Q: The target is an inner membrane protein from Bacillota, possibly just one domain of it: MAKPVGFDQKILLHQLDFTLNEARRTKRKEMYEKLDEFLIDDIRGVKSRKNAATMLMKIWYLVNDDNKHLQENAFHLYPDLRNDERLVLHYGMTVLAYPFVKDLVREMGKLFKLQDEVTAQQISRIMKNLYGDRRRVEVATSAVLMSLKSWGVISSGDKRHIYITGENLSIQATEVKKWLAEAIIRSSEGSSITLEELNSNSVFFPFDYTISSSNLDDEYFRINRQGLDMIMVGVV

The starting binder is: MLSEEDEAMQEAVLARMDRKGGGGSSSESEEEEAAYLAQARALLRRVFAANGDADEDTDDFVENLSLEEVEILLAIYYYTRQ

In silico complex, binder last:
Amino acid sequence: MAKPVGFDQKILLHQLDFTLNEARRTKRKEMYEKLDEFLIDDIRGVKSRKNAATMLMKIWYLVNDDNKHLQENAFHLYPDLRNDERLVLHYGMTVLAYPFVKDLVREMGKLFKLQDEVTAQQISRIMKNLYGDRRRVEVATSAVLMSLKSWGVISSGDKRHIYITGENLSIQATEVKKWLAEAIIRSSEGSSITLEELNSNSVFFPFDYTISSSNLDDEYFRINRQGLDMIMVGVV
Amino acid sequence: MLSEEDEAMQEAVLARMDRKGGGGSSSESEEEEAAYLAQARALLRRVFAANGDADEDTDDFVENLSLEEVEILLAIYYYTRQ
């Protein structure tokens, strides 16, 4: 009973941007037609192009009910954000749509806490341990790594199969911090996490942020103290 | 099972990836790079076939990969299956 993989093609940032912008104003059937036409310049193969469209739709259009609030808020925020701020929206929605991506970036984030360089080999071995020793896992691992690199989340070191962290992606605006906090909570197991875990989450390793309880003082967050030193954060 | 020639090509791919700056040098002609890409794609197809994955969908997939993507997949295969 193998875990689903699903993210088996490279996805580019301009494809995510196009999908987000069209998703705000375009009906589902028309979305597939527009994506097929848009993608022909990137992907010449018909089956590969349809697969990419399916992936993009899963990230920004056919969002699970639990994540609809994030989707709608992202549509609201997006026009006023800088490009590096828009990246956190694409990254978060991708992680939420694809557990394989979430697991990969979590493990990569753990490795970057211990070392400056991470290899494709290290990631591939970890993902095979989690998902099985299957060629589909190898293909998906490559697709995620190449996507993250194309987004600027990671960069190549001196050699192509060695990765380092990309540029520091600072998140400072309160509304983006709130979006990010909800995304982190929804990407986690359970209904709440500690504030400490929120601020040190390995899945969101590419982003430099500090979220205080005062940043989350609104009707969408539940903040509970459990003992003297533990602050739990959830969504309503 | 990969042939002796396929193993030599795999070693050449890894050596090329290990060079500073990755990939080819600035002195390579456009023709040399195209020939290398064709050879790397052919190798990747043989790797997929050895794993029972040689079909029309696989050929379409390989043709849509960039050189860097072909190289990363070959490196993953080499380092994780040895």
């Amino acid at each position: 009973m193998a875990k689903p993989v699903g993210f088996d093609q490279k996805i580019l940032l301009h494809q995510l941007d196009f999908t987000l912008n069209e998703a705000r104003r375009t009906k589902r059937k028309e979305m597939y037609e527009k994506l097929d036409e848009f993608l022909i310049d990137d992907i010449r193969g018909v089956k590969s192009r349809k697969n990419a469209a399916t992936m993009l739709m899963k990230i920004w259009y056919l969002v699970n009910d639990d994540n609809k609030h994030l989707q709608e808020n992202a549509f609201h925020l997006y026009p006023d954000l800088r490009n590096d701020e828009r990246l956190v929206l694409h990254y978060g929605m991708t992680v939420l749509a694809y557990p394989f991506v979430k697991d990969l970036v979590r493990e990569m984030g753990k490795l970057f806490k211990l070392q400056d360089e991470v290899t494709a080999q290290q990631i591939s071995r970890i993902m095979k341990n989690l998902y099985g020793d299957r060629r589909r896992v190898e293909v998906a691992t490559s697709a995620v790594l190449m996507s993250l690199k194309s987004w600027g989340v990671i960069s190549s070191g001196d050699k192509r199969h060695i990765y380092i962290t990309g540029e520091n992606l600072s998140i400072q605006a309160t509304e983006v911090k709130k979006w990010l906090a909800e995304a982190i909570i929804r990407s986690s197991e359970g209904s709440s996490i500690t504030l400490e875990e929120l601020n040190s989450n390995s899945v969101f390793f590419p982003f430099d942020y500090t979220i205080s309880s005062s940043n989350l003082d609104d009707e969408y967050f539940r903040i509970n103290r459990q003992g003297l030193d533990m602050i739990m954060v959830g969504v309503v | 099972m990969l042939s002796e020639e396929d193993e030599a090509m795999q070693e050449a791919v890894l050596a090329r990836m290990d060079r500073k700056g990755g990939g080819g040098s600035s002195s390579e002609s456009e023709e040399e790079e195209a020939a290398y890409l064709a050879q790397a794609r052919a190798l990747l197809r043989r790797v997929f076939a050895a794993n029972g994955d040689a079909d029309e969908d696989t050929d379409d997939f390989v043709e849509n990969l960039s050189l860097e993507e072909v190289e990363i997949l070959l490196a993953i295969y080499y380092y994780t299956r040895q």

All structures and binding effects here are computed predictions, not experimental measurements.

Do N64S, E69D and I72L together weaken or strengthen binding to the target?

A: They weaken it, the prediction says. In the parent, N64 in helix 3 hydrogen-bonds to the backbone of target R44 and G45. In helix 4, E69 forms a salt bridge with target K10, and I72 rests against target S142 and H161. Serine and aspartate are shorter and may fall short of those partners, but the variant has no reliable bound structure to confirm this.

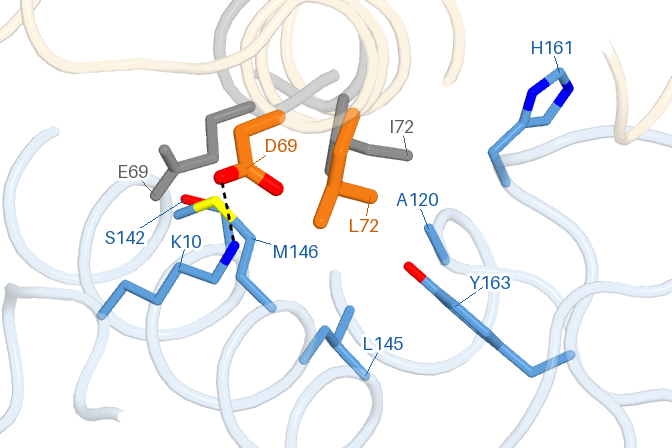
I72L and E69D, with old side chains in gray, new ones in orange and target residues, including K10, S142, M146 and H161, in blue. Here and below, any dashes link polar atoms that lie close in one sampled model; the text follows the consensus of the predictions, so the two can differ.

Q: Do D18T and E68Q favour binding or disfavour it?

A: They are predicted to disfavour it strongly. The parent's D18, in helix 1, lies against target K159, while E68, in helix 4, touches target M146 and R160 and pairs with K149. Both substitutions remove a negative charge beside a lysine. That is a plausible cause, although the variant cannot be placed with confidence.

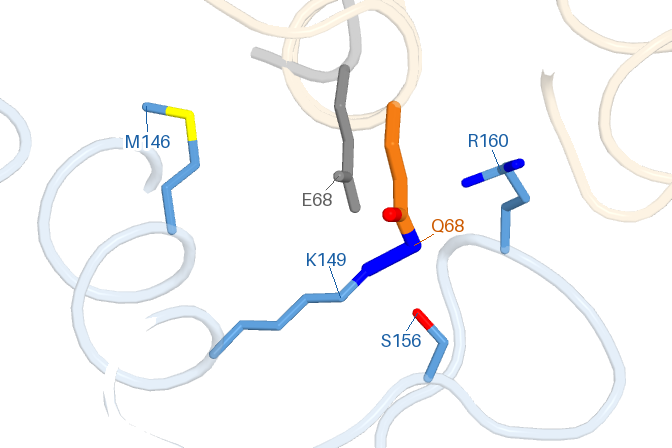
E68Q beside target M146, K149, S156 and R160.

Q: If K20R and D53T were made, would binding suffer?

A: Yes, predicted binding would suffer badly. Both are loop positions: binder K20 only grazes target D158, whereas D53 forms a salt bridge with target R135. Arginine preserves the charge at 20 and threonine removes it at 53, so D53T is the likelier culprit. Where the new side chains settle is uncertain.

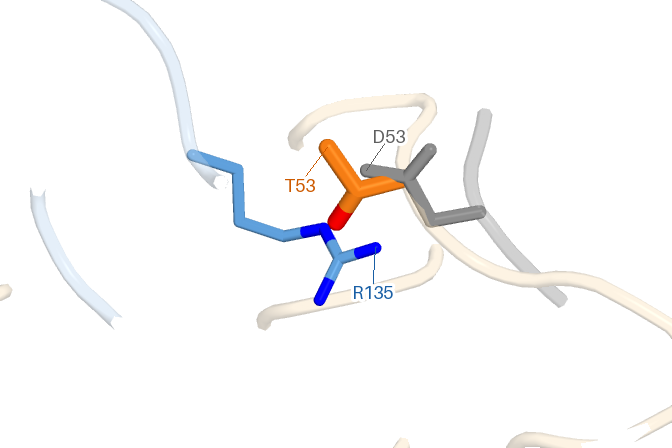
D53T near target R135, with the variant laid onto the parent's pose.

Q: Do E11R, D53E and N64S weaken or strengthen binding?

A: They weaken it in the model. Binder E11, in helix 1, has no lasting contact with the target. D53E keeps the charge that pairs with target R135 but carries it farther out, and N64S removes the amide that reaches the target backbone. With no dependable pose, the three effects cannot be separated.

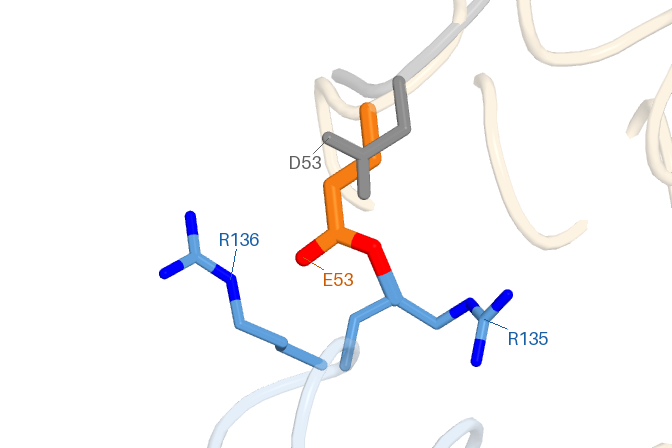
D53E beside target R135 and R136.

Q: Does D53E with N51T favour binding or disfavour it?

A: It disfavours computed binding by a wide margin. Binder N51, in helix 2, makes no steady contact, but a branched threonine could unsettle the helix just ahead of the loop carrying D53. The longer glutamate might also meet target R135 at a poorer angle. Both are guesses, since no convincing complex emerges.

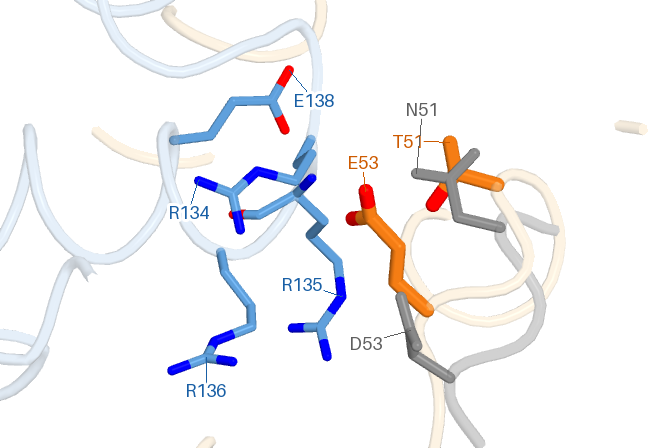
D53E and N51T near target R134, R135, R136 and E138, with the variant superimposed on the parent's pose.

Q: Would binding suffer with D57N, L73V and I76N?

A: Yes, a large loss is expected. The parent's loop residue D57 pairs with target K47. In helix 4, L73 covers target V139 and S142, and I76 nestles among target A120, S124, E138 and S142. The variant removes a charge, shortens one hydrophobic side chain and makes another polar. Its pose is unresolved, but burying an amide without partners would be costly.

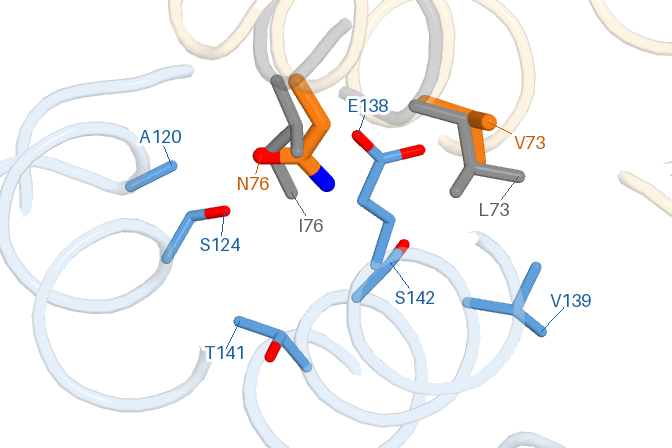
I76N and L73V laid onto the parent's pose, near target A120, S124, E138, V139 and S142.

Q: Do A49E, N64S and L73I weaken or strengthen binding?

A: They greatly weaken predicted binding. Binder A49, in helix 2, has no stable target partner, while N64 reaches the backbone of target R44 and G45. Isoleucine at 73 matches leucine's size but branches closer to the backbone, which may fit less well over target V139. No trustworthy pose shows which change matters.

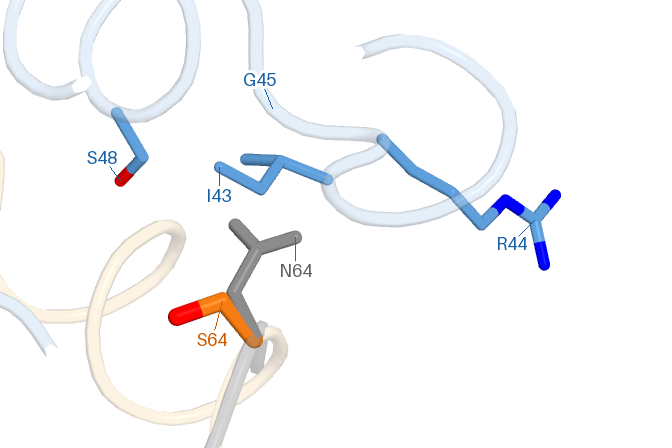
N64S near target I43, R44, G45 and S48, with the variant placed on the parent's pose.

Q: Do R19P, D60H and L73Y favour binding or disfavour it?

A: They disfavour it, as modelled. The parent's loop residue R19 just brushes target D158, and D60, in helix 3, hydrogen-bonds to both the backbone and side chain of target S48. Proline restricts the loop, histidine may not reproduce those bonds, and tyrosine could crowd target V139 and S142. The new contacts themselves remain unknown.

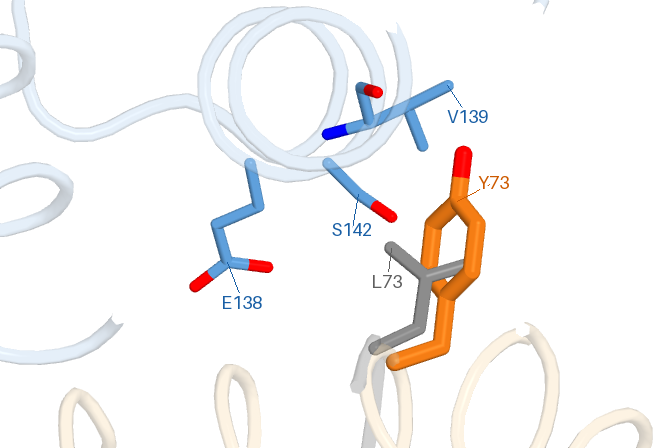
L73Y overlaid on the parent's pose, beside target E138, V139 and S142.

Q: If G23S and E68T were made, would binding suffer?

A: Yes, severely, by the prediction, and no clear pose remains. Binder G23 sits in a loop at the edge of target R160, where serine would allow less backbone freedom. Threonine at 68 cannot make the salt bridge to target K149. E68Q also removes that charge, which hints that it matters, though neither substitution comes alone.

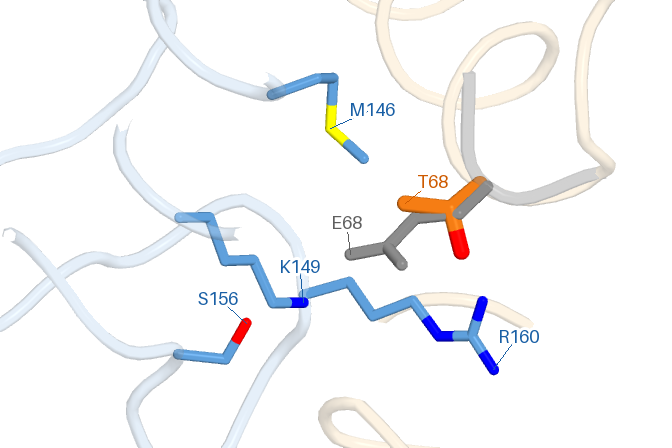
E68T near target M146, K149, S156 and R160, with the variant laid onto the parent's pose.

Q: Do D18A, E69K and L73K weaken or strengthen binding?

A: They are expected to weaken it sharply. D18A removes an acid beside target K159, E69K turns attraction to target K10 into possible repulsion, and L73K puts a charge where leucine covers target V139. The variant's placement is uncertain, but all three make the binder more positive, which probably suits this basic surface poorly.

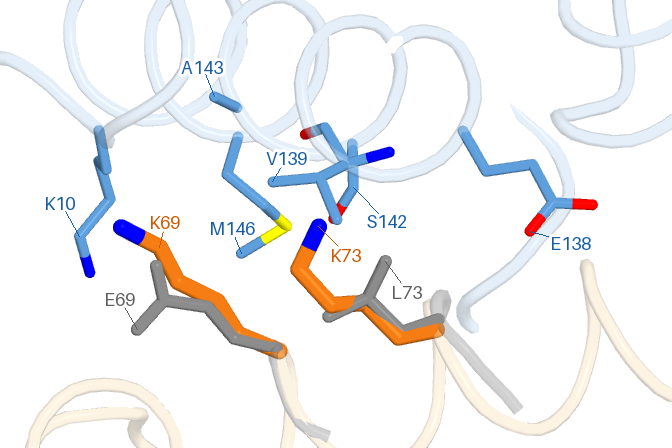
E69K and L73K superimposed on the parent's pose, near target K10, V139, S142 and M146.

Q: Do F48Y and D57W favour binding or disfavour it?

A: They strongly favour predicted binding, and this variant becomes the parent. In helix 2, Y48 lies against target R135 as the phenylalanine does, now with a hydroxyl available. In the loop, W57 gives up the salt bridge to target K47 but stays against it. Binder E68 also loses touch with target R160. Aromatic rings can sit well along arginine and lysine side chains, but these contacts do not readily explain so large a gain, and neither substitution can be credited alone.

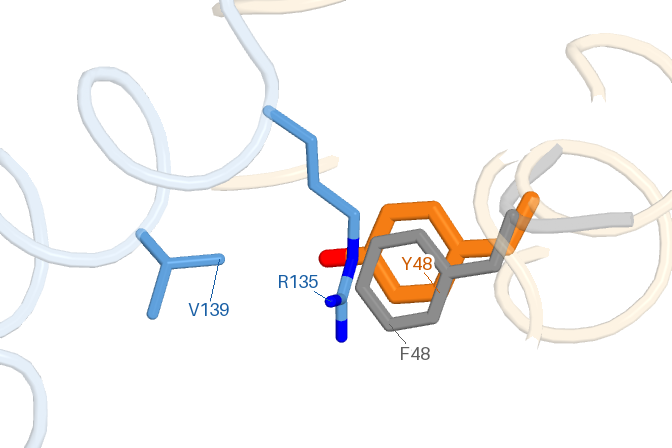
F48Y beside target R135 and V139.

Q: Would binding suffer if D60P, F61Y and L73F were added to this parent?

A: Yes, computed binding would fall steeply, leaving no reliable pose. Proline cannot make D60's hydrogen bonds to target S48 and may distort helix 3. Binder F61, in that helix, and L73 both lean on target V139, so enlarging them together could overfill the space around it.

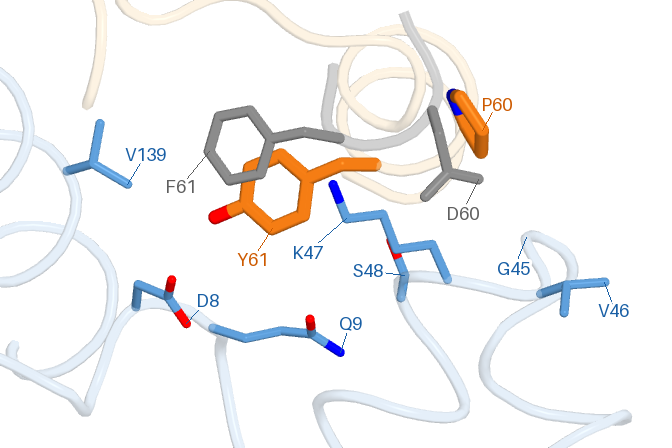
F61Y and D60P with target residues including G45, K47, S48 and V139.

Q: Do L43F, N64S and I72L weaken or strengthen binding?

A: They strengthen it in the prediction, and all three pass into the new parent. Binder position 43, in helix 2, has no steady target contact before or after. S64 loses the bonds to the target backbone and only skims target S48. L72 keeps target S142 but trades A120 and H161 for L145 and M146, a hydrophobic patch that may suit leucine.

Elsewhere, binder M17 and R19 gain backbone hydrogen bonds with target H161 and R160 respectively, and binder D18 also bonds to H161. Binder E68 sits less closely against target K149, and binder T80 loses a hydrogen bond to target K128. N64S and I72L also occur with E69D in the weaker first variant, so their companions or the parent seem to matter.

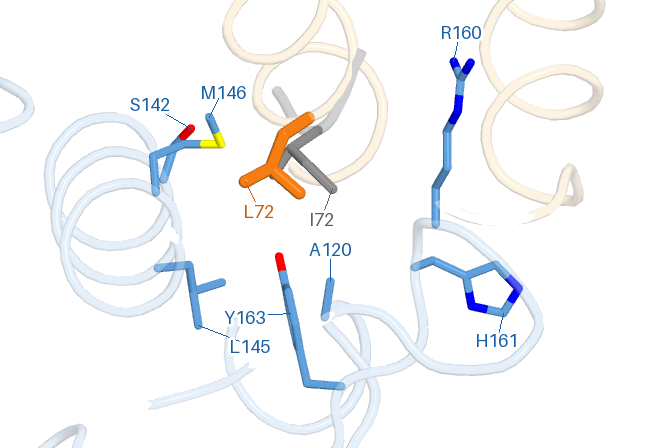
I72L among target residues including A120, S142, L145, M146 and H161.

Q: Do M17E, F61E and Y78F favour binding or disfavour it?

A: They are predicted to disfavour it. The parent's M17, in helix 1, lies along target R160 and H161 and bonds to their backbone, whereas E17 hardly reaches R160. The nearby hydrogen bonds from binder D18, R19 and G23 vanish too. E61 leaves target V139 for K47 and S48, and position 78, in helix 4, still has no steady contact. A new salt bridge from binder D55 to target R136 apparently does not compensate.

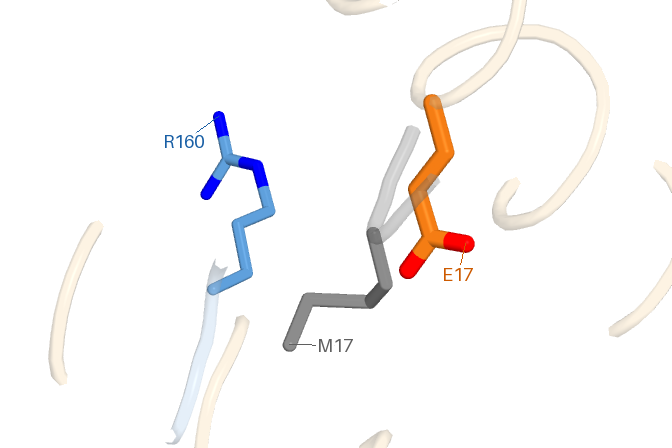
M17E beside target R160, with the parent laid onto the variant's pose.

Q: If M17E, D53E and W57D were made, would binding suffer?

A: Yes, modelled binding would suffer greatly. Binder E17 touches target R160 and hydrogen-bonds to H161, but the backbone pairing is gone, along with the bonds from binder D18, R19 and G23. E53 scarcely meets target R135. D57 restores the salt bridge to target K47, while W57 has no steady contact in this parent. Binder L72 and A75 also gain contact with target H161, and T80 bonds to target K128, yet the losses seem to dominate.

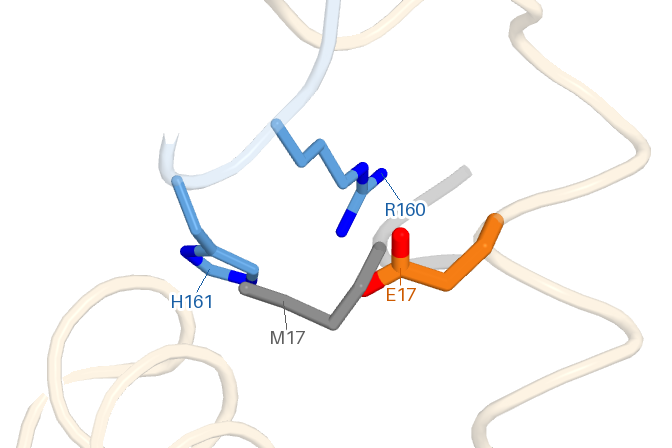
M17E beside target R160 and H161, with the parent overlaid on the variant's pose.

Q: Do D53E and W57D, without M17E, weaken or strengthen binding?

A: They weaken predicted binding. E53 forms a salt bridge with target R135, and D57 touches target K47 without one. Binder G23 and D60 lose hydrogen bonds to target R160 and K47 respectively, and L73 slips off target E138. The drop is smaller than with M17E included, which suggests that M17E does harm of its own in this setting.

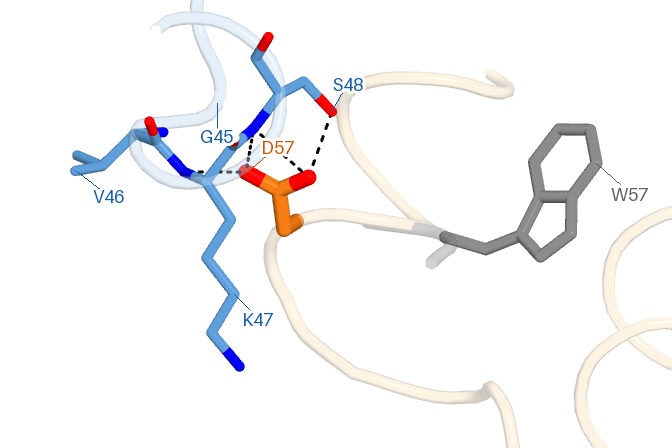
W57D near target G45, V46, K47 and S48, with the parent laid onto the variant's pose.

Q: Which design comes out best overall?

A: The one carrying L43F, F48Y, D57W, N64S and I72L, which is predicted to bind far better than the start and has a confidently modelled interface: MLSEEDEAMQEAVLARMDRKGGGGSSSESEEEEAAYLAQARAFLRRVYAANGDADEWTDDFVESLSLEEVELLLAIYYYTRQ

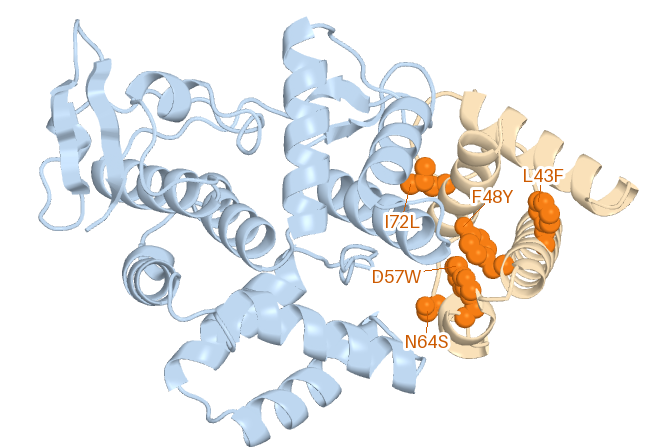
The whole final complex, with the target in pale blue, the binder in pale orange and side chains that differ from the start as orange spheres.

Q: What does this target want from a binder?

A: The predictions favour a hydrophobic centre ringed by acids. Binder F61, L72, L73 and I76 cover the target surface around V139, S142, L145 and M146, while binder glutamates 68, 69 and 71 pair with target K149, K10 and R160 respectively. They also favour the aromatic pair Y48 and W57. In the final model Y48 touches target R135 and V139 and hydrogen-bonds to E138, though W57's role is unexplained. At the edges, they prefer methionine at 17, with backbone pairing to target R160 and H161, and aspartates at 53 and 60, facing target R135 and the G45 to K47 stretch.

The changes to avoid are those that accompany weaker predicted binding: removing or reversing the charges at 68 and 69, replacing D53 or D60, putting glutamate at 17, reshaping L73, or making the centre polar. Because the substitutions come in groups, most of these single-position lessons remain inferences.